Editing a minibinder against an AraC-type arabinose-binding domain

A tryptophan stood out at this site, sharing a loop with a phenylalanine, a histidine, a proline and several acidic residues. That loop belonged to our target, a bacterial AraC-type arabinose-binding/dimerisation domain-containing protein.

Here is the target: MIRCIHLTTGADGESHFTEGQIDLPAGERGDSISSVAGARSISFRETSGGGSFDWHDAPEHQLVLTLSGTLEFETRSGARFQLNPGDVLWAEDTAGGGHRWRLLGTDPWRRAYVILSPDARVPFVPTQGNTHAN

And here is the starting minibinder, 71 residues long: MIVETEADFFRWHAEFQEKWNKPRERLERKGASPATIRKLRAVKARELREAKAEARRQLAEAEALRRRQQR

The predicted pose of the binder on its target:
């Protein structure tokens, strides 16, 4: 199972998130393979312990693949979620009030940014099936 | 700033956000009304949309030039 948080801008102009996972249907030889989502580029980043970034929207429609570190994200409502190593953030809150994050603990946040193609379909399955009302 | 690479684009975006966060934080600390903060955020949203479109044009031009030079 690959945990994924989907971060979007709602009709209220604020970021909201949905807990879920990457859809990994069972395959042969013990492999579970997602559908393909088109991507334009991949880059890697590291932020040292104590790092943070105040309110901002996502720069692009992107996946953020967490390789190390624990992050706490916050939306303007005060709702929070954490990303741990192995977690995926699917960010498309490219406008609106945005989010902010801070790095917890002393491990650096190492991650990859995957910029999605305009027509990409991310294989996301919500865990609860509920999102906050528009 | 000139945006020629994806790294430039991310740096530009972060600087844009910081440019707007400081004055908004100051207004919030001074007790500015929610209506005033909403108006500031609307102006930022319009300017971000316009500046992002320009940054994307610069990036696309630089990418096209690099592809031509790789032939």
């Amino acid at each position: 199972m690959i945990r994924c948080i989907h971060l979007t801008t709602g009709a209220d102009g604020e970021s909201h998130f949905t807990e879920g996972q990457i859809d990994l249907p069972a395959g042969e030889r013990g492999d579970s393979i997602s559908s393909v989502a088109g991507a334009r580029s991949i880059s890697f980043r590291e932020t040292s312990g104590g790092g943070s970034f105040d309110w901002h929207d996502a720069p692009e429609h992107q996946l953020v693949l967490t390789l190390s570190g624990t992050l706490e994200f916050e939306t303007r409502s005060g709702a929070r979620f954490q990303l741990n190593p192995g977690d995926v953030l699917w960010a498309e809150d490219t406008a609106g009030g945005g989010h902010r994050w801070r790095l917890l603990g002393t491990d650096p946040w190492r991650r990859a940014y995957v910029i999605l193609s305009p027509d990409a379909r991310v294989p996301f399955v919500p865990t609860q099936g509920n999102t906050h009302a528009n | 700033m000139i945006v020629e690479t994806e790294a430039d684009f991310f740096r530009w975006h972060a600087e844009f956000q910081e440019k707007w966060n400081k004055p908004r934080e100051r207004l919030e600390r001074k007790g500015a009304s929610p209506a005033t903060i909403r108006k500031l955020r609307a102006v930022k949203a319009r300017e971000l949309r316009e500046a992002k479109a320009e940054a994307r044009r610069q990036l696309a031009e630089a990418e096209a030039l690099r592809r031509r030079q790789q032939r």

Every structure and outcome here came from computed predictions, and nothing was measured. The binder's first helix lay along the target loop from Phe53 to Glu60, passing Trp55, while its second helix reached target Glu14, Pro59 and Glu60. At each step, a script made edits to the best binder so far, which I will call the baseline.

Step 1. Consider F10V with L48M. Binder Phe10, on the first helix, rested against target Arg45, Pro59 and Ile115, while Leu48, on the second, grazed target Asp57. Relative to the baseline, predicted affinity was lowered. Val10 only brushed Arg45, Met48 stayed marginal, and binder Arg56 lost its salt bridge to target Glu60. Valine was probably too small to replace the ring in this pose, though the edits were not separated.

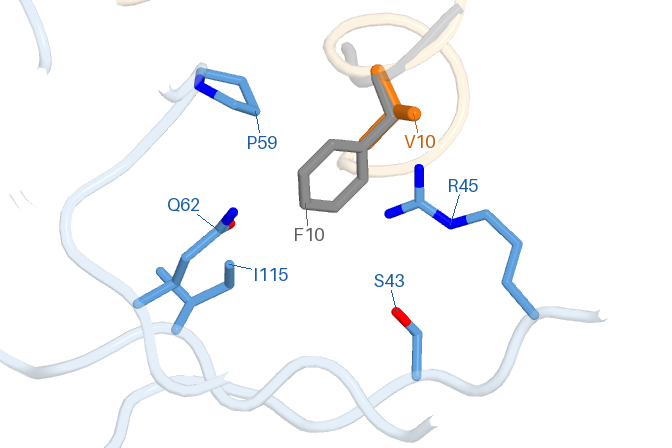
F10V is shown near target Arg45, Pro59 and Ile115, with the old side chain gray, the new one orange and target residues blue. Only one of the repeated predictions is pictured each time, with dashes for its possible hydrogen bonds; the discussion ignores those that don't recur across predictions.

Step 2. Next came E6D, F9G and R41A. On the first helix, Glu6 paired with target Arg40 and Phe9 lay against target Pro59 and Glu60; on the second, Arg41 paired with target Glu14. The bottom line was far poorer predicted binding. The binder could not be placed reliably, leaving no new contacts to read. Removing a ring and disturbing salt bridges on both helices may have cost too much at once.

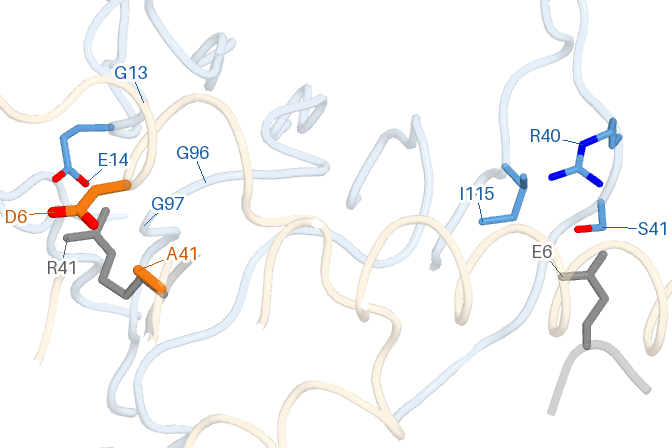
R41A and E6D are laid onto the earlier pose, near target Glu14 and Arg40.

Step 3. N21M and K52Q changed residues that held the target's backbone. Binder Asn21 hydrogen-bonded to the main chain of target Trp55 and leaned on that residue, while Lys52, on the second helix, bonded to the main chain of target Pro59. The pair seemed strongly unfavorable to modelled binding. No dependable pose emerged. Methionine lacks asparagine's amide and glutamine is shorter than lysine, so either bond could have failed.

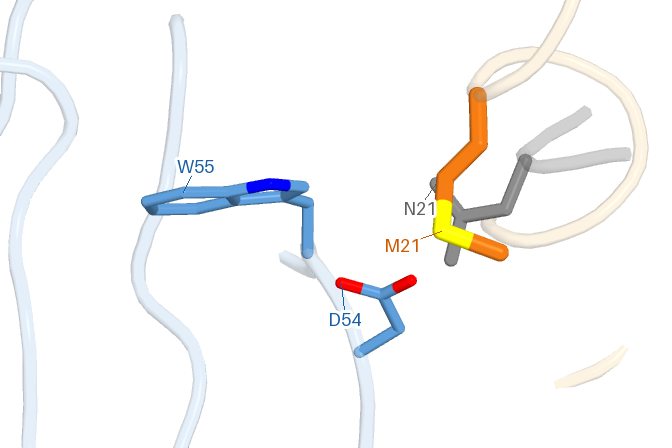
N21M appears beside target Asp54 and Trp55.

Step 4. H13Y, Q17G and E18F altered the middle of the first helix. Binder His13 and Gln17 both hydrogen-bonded to target Asp57; His13 also touched target Pro59, Gln17 touched target Phe53 and His56, and binder Glu18 met Phe53. In this variant, predicted recognition of the target was far poorer than in the baseline. Its placement was uncertain. Glycine removes packing and loosens helices, which made it a suspect, but the other edits could have contributed.

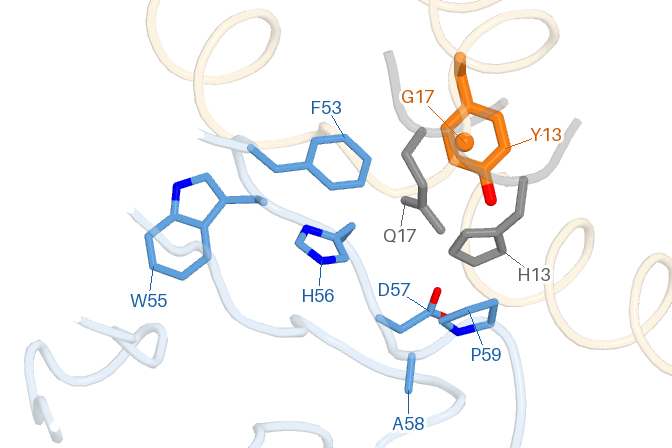
Q17G and H13Y are laid onto the earlier pose, near target Phe53, His56, Asp57 and Pro59.

Step 5. E6D and F10Q changed the acid paired with target Arg40 and the ring lying on target Arg45, Pro59 and Ile115. This variant's computed binding underperformed the baseline. Asp6 merely skimmed target Ser41, and Gln10 hydrogen-bonded to Arg45 without the ring's packing. In these surroundings, the new bond apparently did not repay what the two edits gave up.

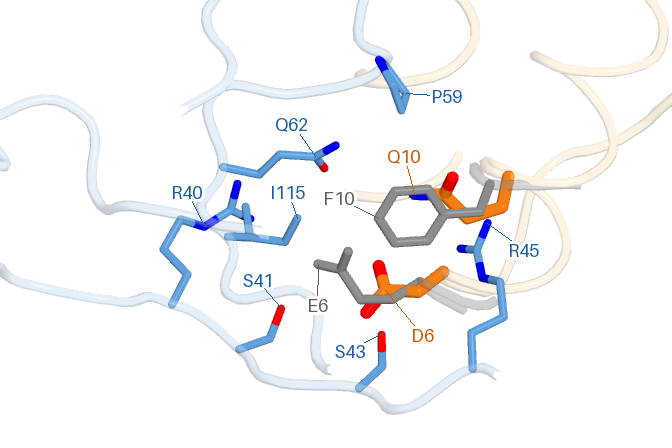
F10Q and E6D are shown with target Arg40, Ser41, Arg45 and Pro59.

Step 6. E6R and R56E reversed the charges paired with target Arg40 and Glu60, respectively, and F10S replaced the ring beside target Pro59. With these edits made, binding was expected to be poorer. Arg6 paired with Glu60 and touched target Ile115, but sat near the positive Arg40. Ser10 hydrogen-bonded to target Arg45, and Glu56 found no lasting partner. Lost packing and charge repulsion plausibly outweighed the gains.

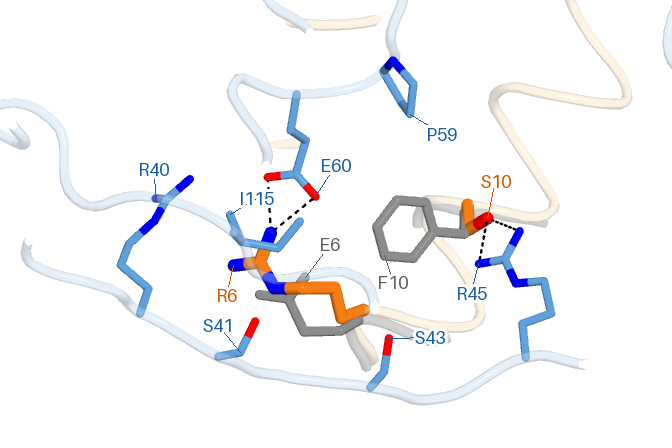
F10S and E6R are shown with target Arg40, Arg45, Glu60 and Ile115.

Step 7. Now consider F10K alone, again replacing the ring on target Arg45, Pro59 and Ile115. Predicted affinity fell far below the baseline. There was no trustworthy pose to inspect, but lysine would have brought a positive charge close to Arg45 and onto a partly nonpolar patch, a likely mismatch on both counts.

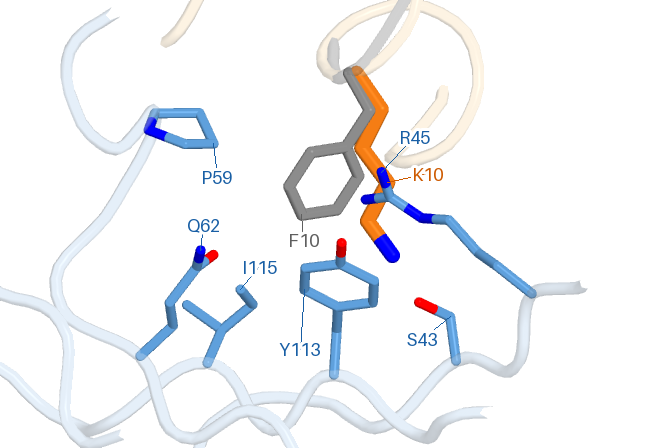
F10K is laid onto the earlier pose, among target Arg45, Pro59 and Ile115.

Step 8. E25L, K52S and R56Q each removed a charge. Binder Glu25 sat near the similarly charged target Asp54, while Lys52 and Arg56 held the target's Pro59 backbone and Glu60. The upshot was much poorer modelled binding, with no well-defined complex. Any relief near Asp54 was perhaps overwhelmed by loosening the second helix's hold on the loop.

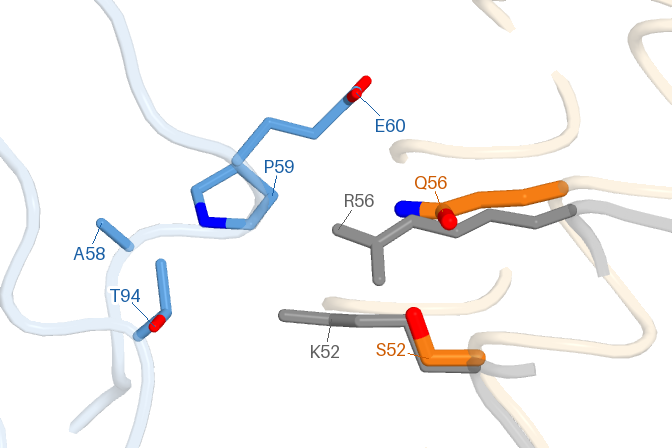
R56Q and K52S appear near target Pro59 and Glu60.

Step 9. Q17N and K19E went into what was still the starting design. Binder Gln17 touched target Phe53 and His56 and bonded to Asp57; binder Lys19 had no regular partner. The pair seemed favorable to predicted binding, and both edits entered the baseline. Asn17 kept the packing but gave up the bond, while binder His13 gained packing and a backbone hydrogen bond with Asp57. The shorter amide may have let the helix settle closer, although an indirect effect of Glu19, still out of contact, remained possible.

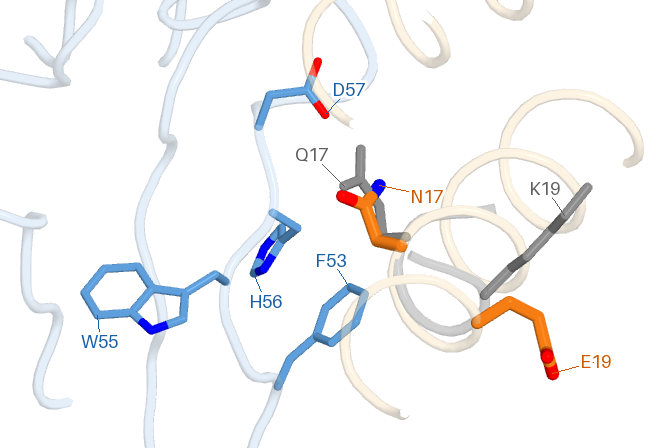
Q17N and K19E are shown with target Phe53, His56 and Asp57.

Step 10. N17K and R24L followed. Binder Asn17 lay against target Phe53 and His56, and Arg24, further along the first helix, now paired with target Asp54 near target Arg76. Modelled recognition was far poorer than in the baseline, and the binder found no convincing position. A long, charged lysine may have fitted badly against those rings, but its effect was not isolated.

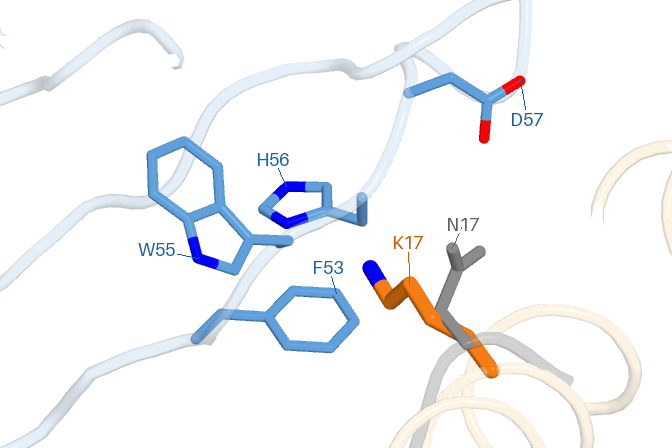
N17K is laid onto the earlier pose, beside target Phe53 and His56.

Step 11. F10L came with K44G. Binder Phe10 now rested on target Pro59, Glu60 and Ile115, and Lys44, on the second helix, grazed target Trp55. The variant's predicted binding fell far short of the baseline. Leu10 kept only Pro59, Gly44 made no stable contact, and binder Asn17 came away from target Phe53. Thinner packing and a glycine within a helix could both have mattered.

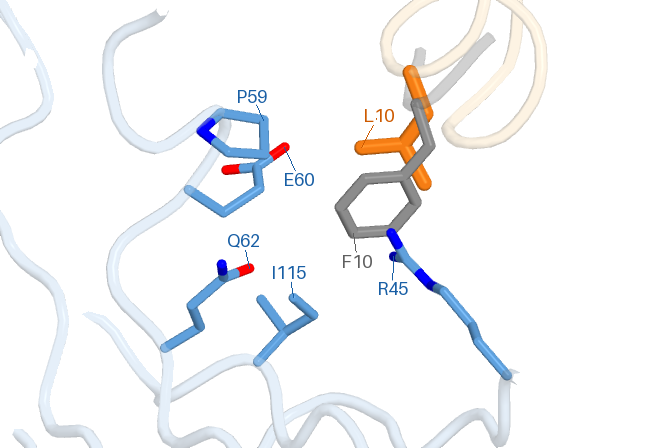
F10L appears with target Pro59, Glu60 and Ile115.

Step 12. R24A alone removed the arginine that paired with target Asp54 and lay near target Arg76. With this edit, binding was expected to be comparable, so the baseline stayed. Ala24 had no lasting contact, and binder Arg56 gained a hydrogen bond to the target's Pro59 backbone. Losing an attraction and a repulsion together may have balanced out. This also pointed toward N17K as the likelier problem in step 10.

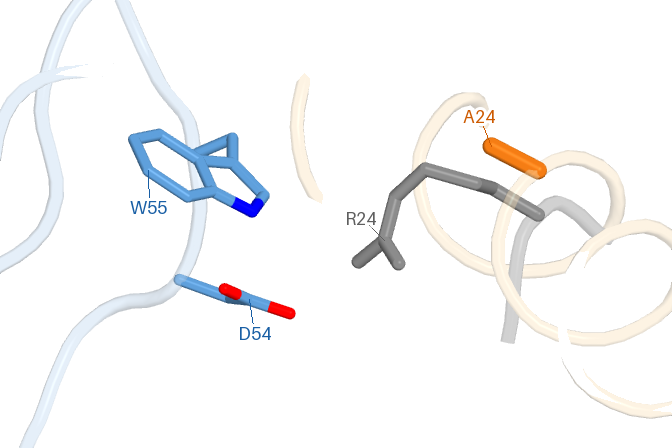
R24A is shown beside target Asp54 and Trp55.

Step 13. Consider F9Y, which added a hydroxyl to the ring lying on target Pro59 and Glu60. Computed affinity was neither appreciably raised nor lowered, and the edit was not kept. Tyr9 preserved the packing and hydrogen-bonded to the Pro59 backbone. That bond may simply have replaced one with water, for little net gain.

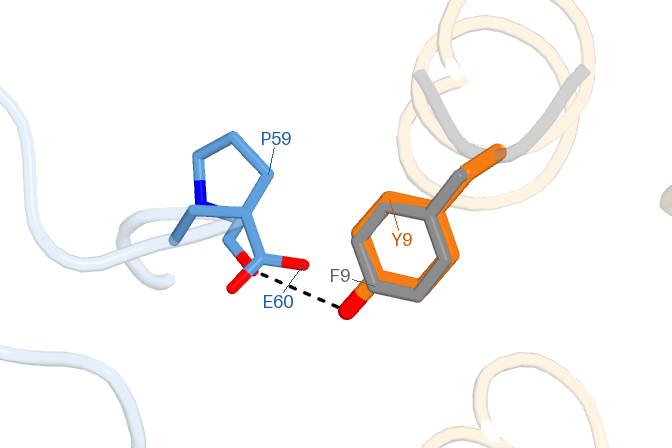
F9Y appears against target Pro59 and Glu60.

Step 14. E6Q neutralized a glutamate that paired with target Arg40 but also sat close to target Glu60. The bottom line was improved predicted binding, and E6Q joined the baseline. Gln6 hydrogen-bonded to Glu60 and rested on target Ile115, while binder Arg56 gained a bond to the target's Pro59 backbone. The likely benefit was turning a repulsion into a hydrogen bond without shortening the side chain.

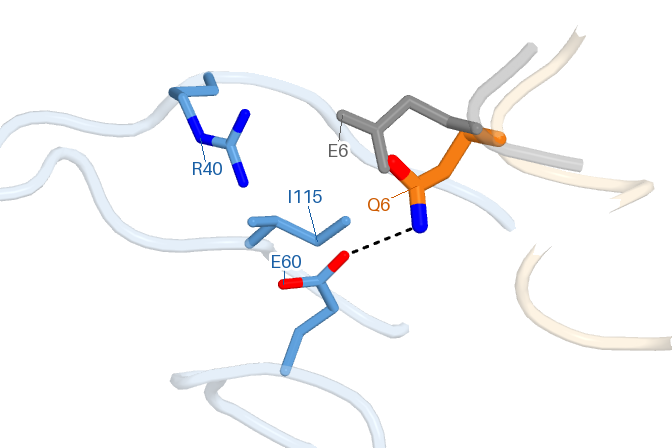
E6Q is shown among target Arg40, Glu60 and Ile115.

Step 15. F10Q, H13F and R41Y involved both helices. Binder Phe10 touched target Pro59 and Ile115, His13 lay on target His56, Asp57 and Pro59 while bonding to Asp57, and Arg41 paired with target Glu14 but pressed against target Arg76. Together, the edits appeared favorable to modelled binding, and all were carried forward. The pose shifted. Gln10 bonded to and leaned on target Arg45, Phe13 nestled against target Phe53, His56 and Pro59, and Tyr41 covered target Gly13, Glu14, Gly96 and Gly97, hydrogen-bonding to Glu14. Binder Arg24 now paired with Glu14 and binder Arg38 reached target Asp12, while binder Gln6 lost its contacts and Phe9 left Pro59. Glycines leave backbone open to a flat ring, which probably suited tyrosine. No single edit could claim the gain, but the new pose may explain why Gln10 fared differently than in step 5.

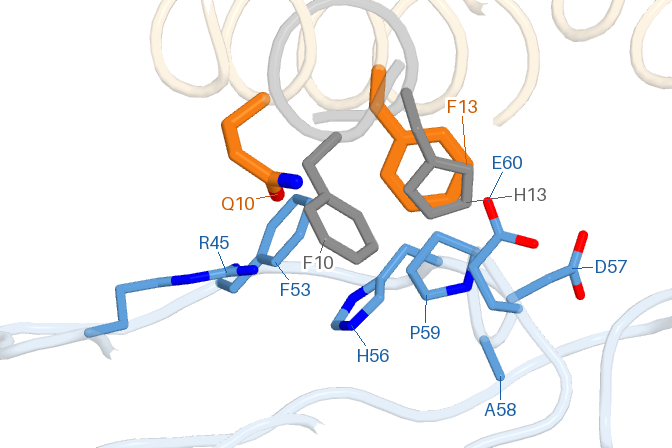
H13F and F10Q are shown with target Arg45, Phe53, His56 and Pro59.

Step 16. R24E came with L48N. Binder Arg24 paired with target Glu14 and leaned on target Arg76, while Leu48 brushed target Asp57 and Thr94. Predicted recognition was far poorer than in the baseline, with no reliable arrangement of the chains. An acid near Glu14 could have been responsible, as could a polar residue disturbing the binder's own packing at position 48.

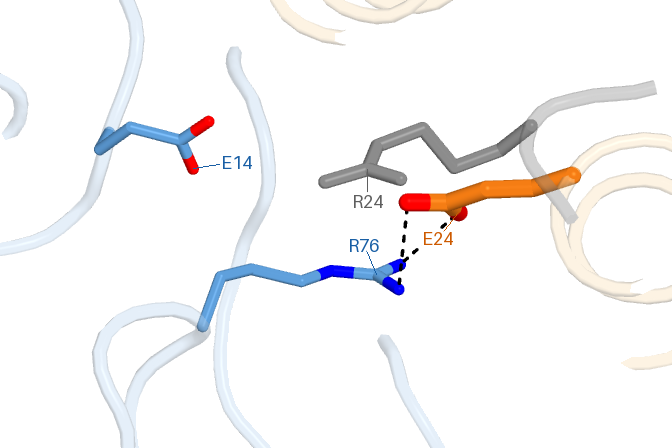
R24E appears near target Glu14 and Arg76.

Step 17. R24E was then made alone, reversing the same charge beside target Glu14 and Arg76. Its computed binding greatly underperformed the baseline, so this edit sufficed for a large loss without L48N. Yet Glu24 formed a salt bridge with Arg76, and the contacts alone did not explain the drop. One possibility was that a negative charge was poorly tolerated so near Glu14.

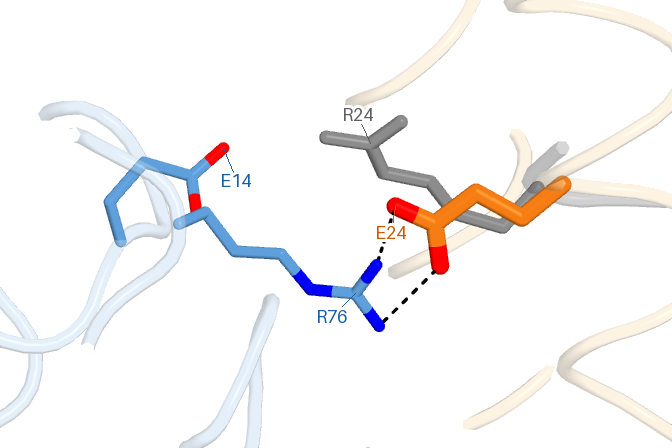
R24E is shown with target Glu14 and Arg76.

Step 18. Q10V and R38L replaced the glutamine bonded to target Arg45 and the second-helix arginine resting on target Asp12. With both made, binding was predicted to be comparable, and neither was kept. Val10 and Leu38 lay against the same partners, and binder Phe13 added contact with target Asp57. Modest packing apparently sufficed at both positions in this pose, in contrast to valine's showing in step 1.

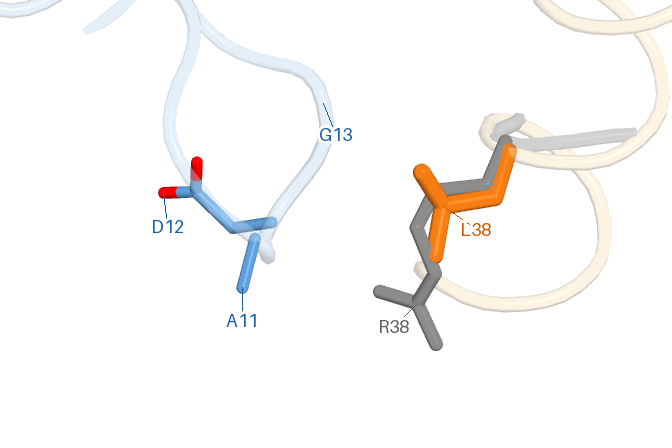
R38L appears beside target Ala11, Asp12 and Gly13.

Step 19. Consider I2R, in a loop at the binder's start, where isoleucine had no regular contact with the target. Predicted affinity was essentially unchanged, and the baseline stood. Arg2 also stayed out of contact, which probably explained the indifference. Binder Arg24 lost its salt bridge to target Glu14, suggesting that this bridge was itself dispensable.

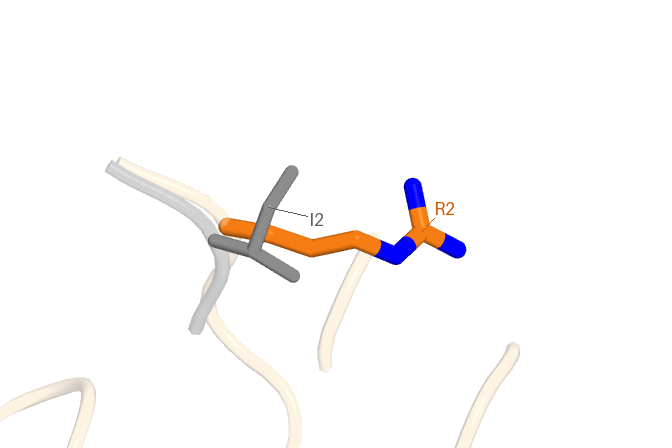
I2R is shown with no target residue close enough to be drawn.

The best design was therefore the one from step 15, carrying E6Q, F10Q, H13F, Q17N, K19E and R41Y. Its predicted binding was far better than that of the start, and its interface was modelled with confidence.

Here is its sequence: MIVETQADFQRWFAEFNEEWNKPRERLERKGASPATIRKLYAVKARELREAKAEARRQLAEAEALRRRQQR

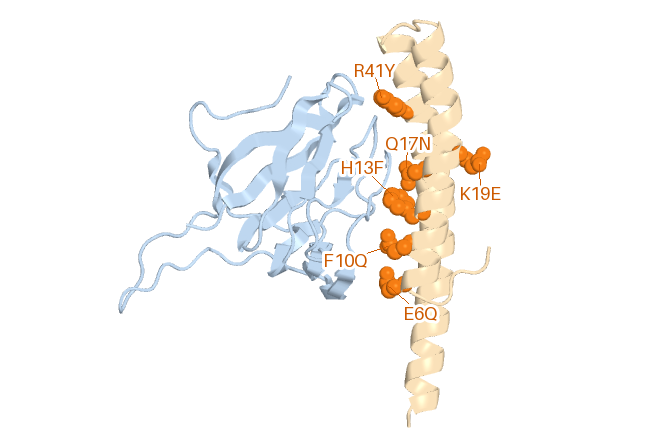
The whole final complex is shown with the target pale blue, the binder pale orange and the side chains that differ from the start as orange spheres.

So what did this target want from a binder? The predictions favored an aromatic ring on each helix: phenylalanine at binder position 13 against target Phe53, His56 and Pro59, and tyrosine at 41 over the glycines around target Glu14. These arrived together with glutamine at 10, facing target Arg45, where valine also seemed acceptable once the pose had shifted. A short amide at 17 suited target His56, and a neutral amide at 6 helped in the earlier pose. Around these, binder Asn21 and Lys52 held the target backbone at Trp55 and Pro59, while binder Lys44 and Arg56 paired with target Asp57 and Glu60. Those residues looked worth keeping, although none was edited alone.

The predictions most clearly disfavored lysine at binder position 10 in the earlier pose and glutamate at 24 in the later one. Combined edits also argued against lysine at 17, glycine within the helices, and giving up the ring at 10 without the new rings at 13 and 41. Overall, they favored rings laid against the target's loops, polar side chains reaching its backbone, and positive or neutral groups facing its acids.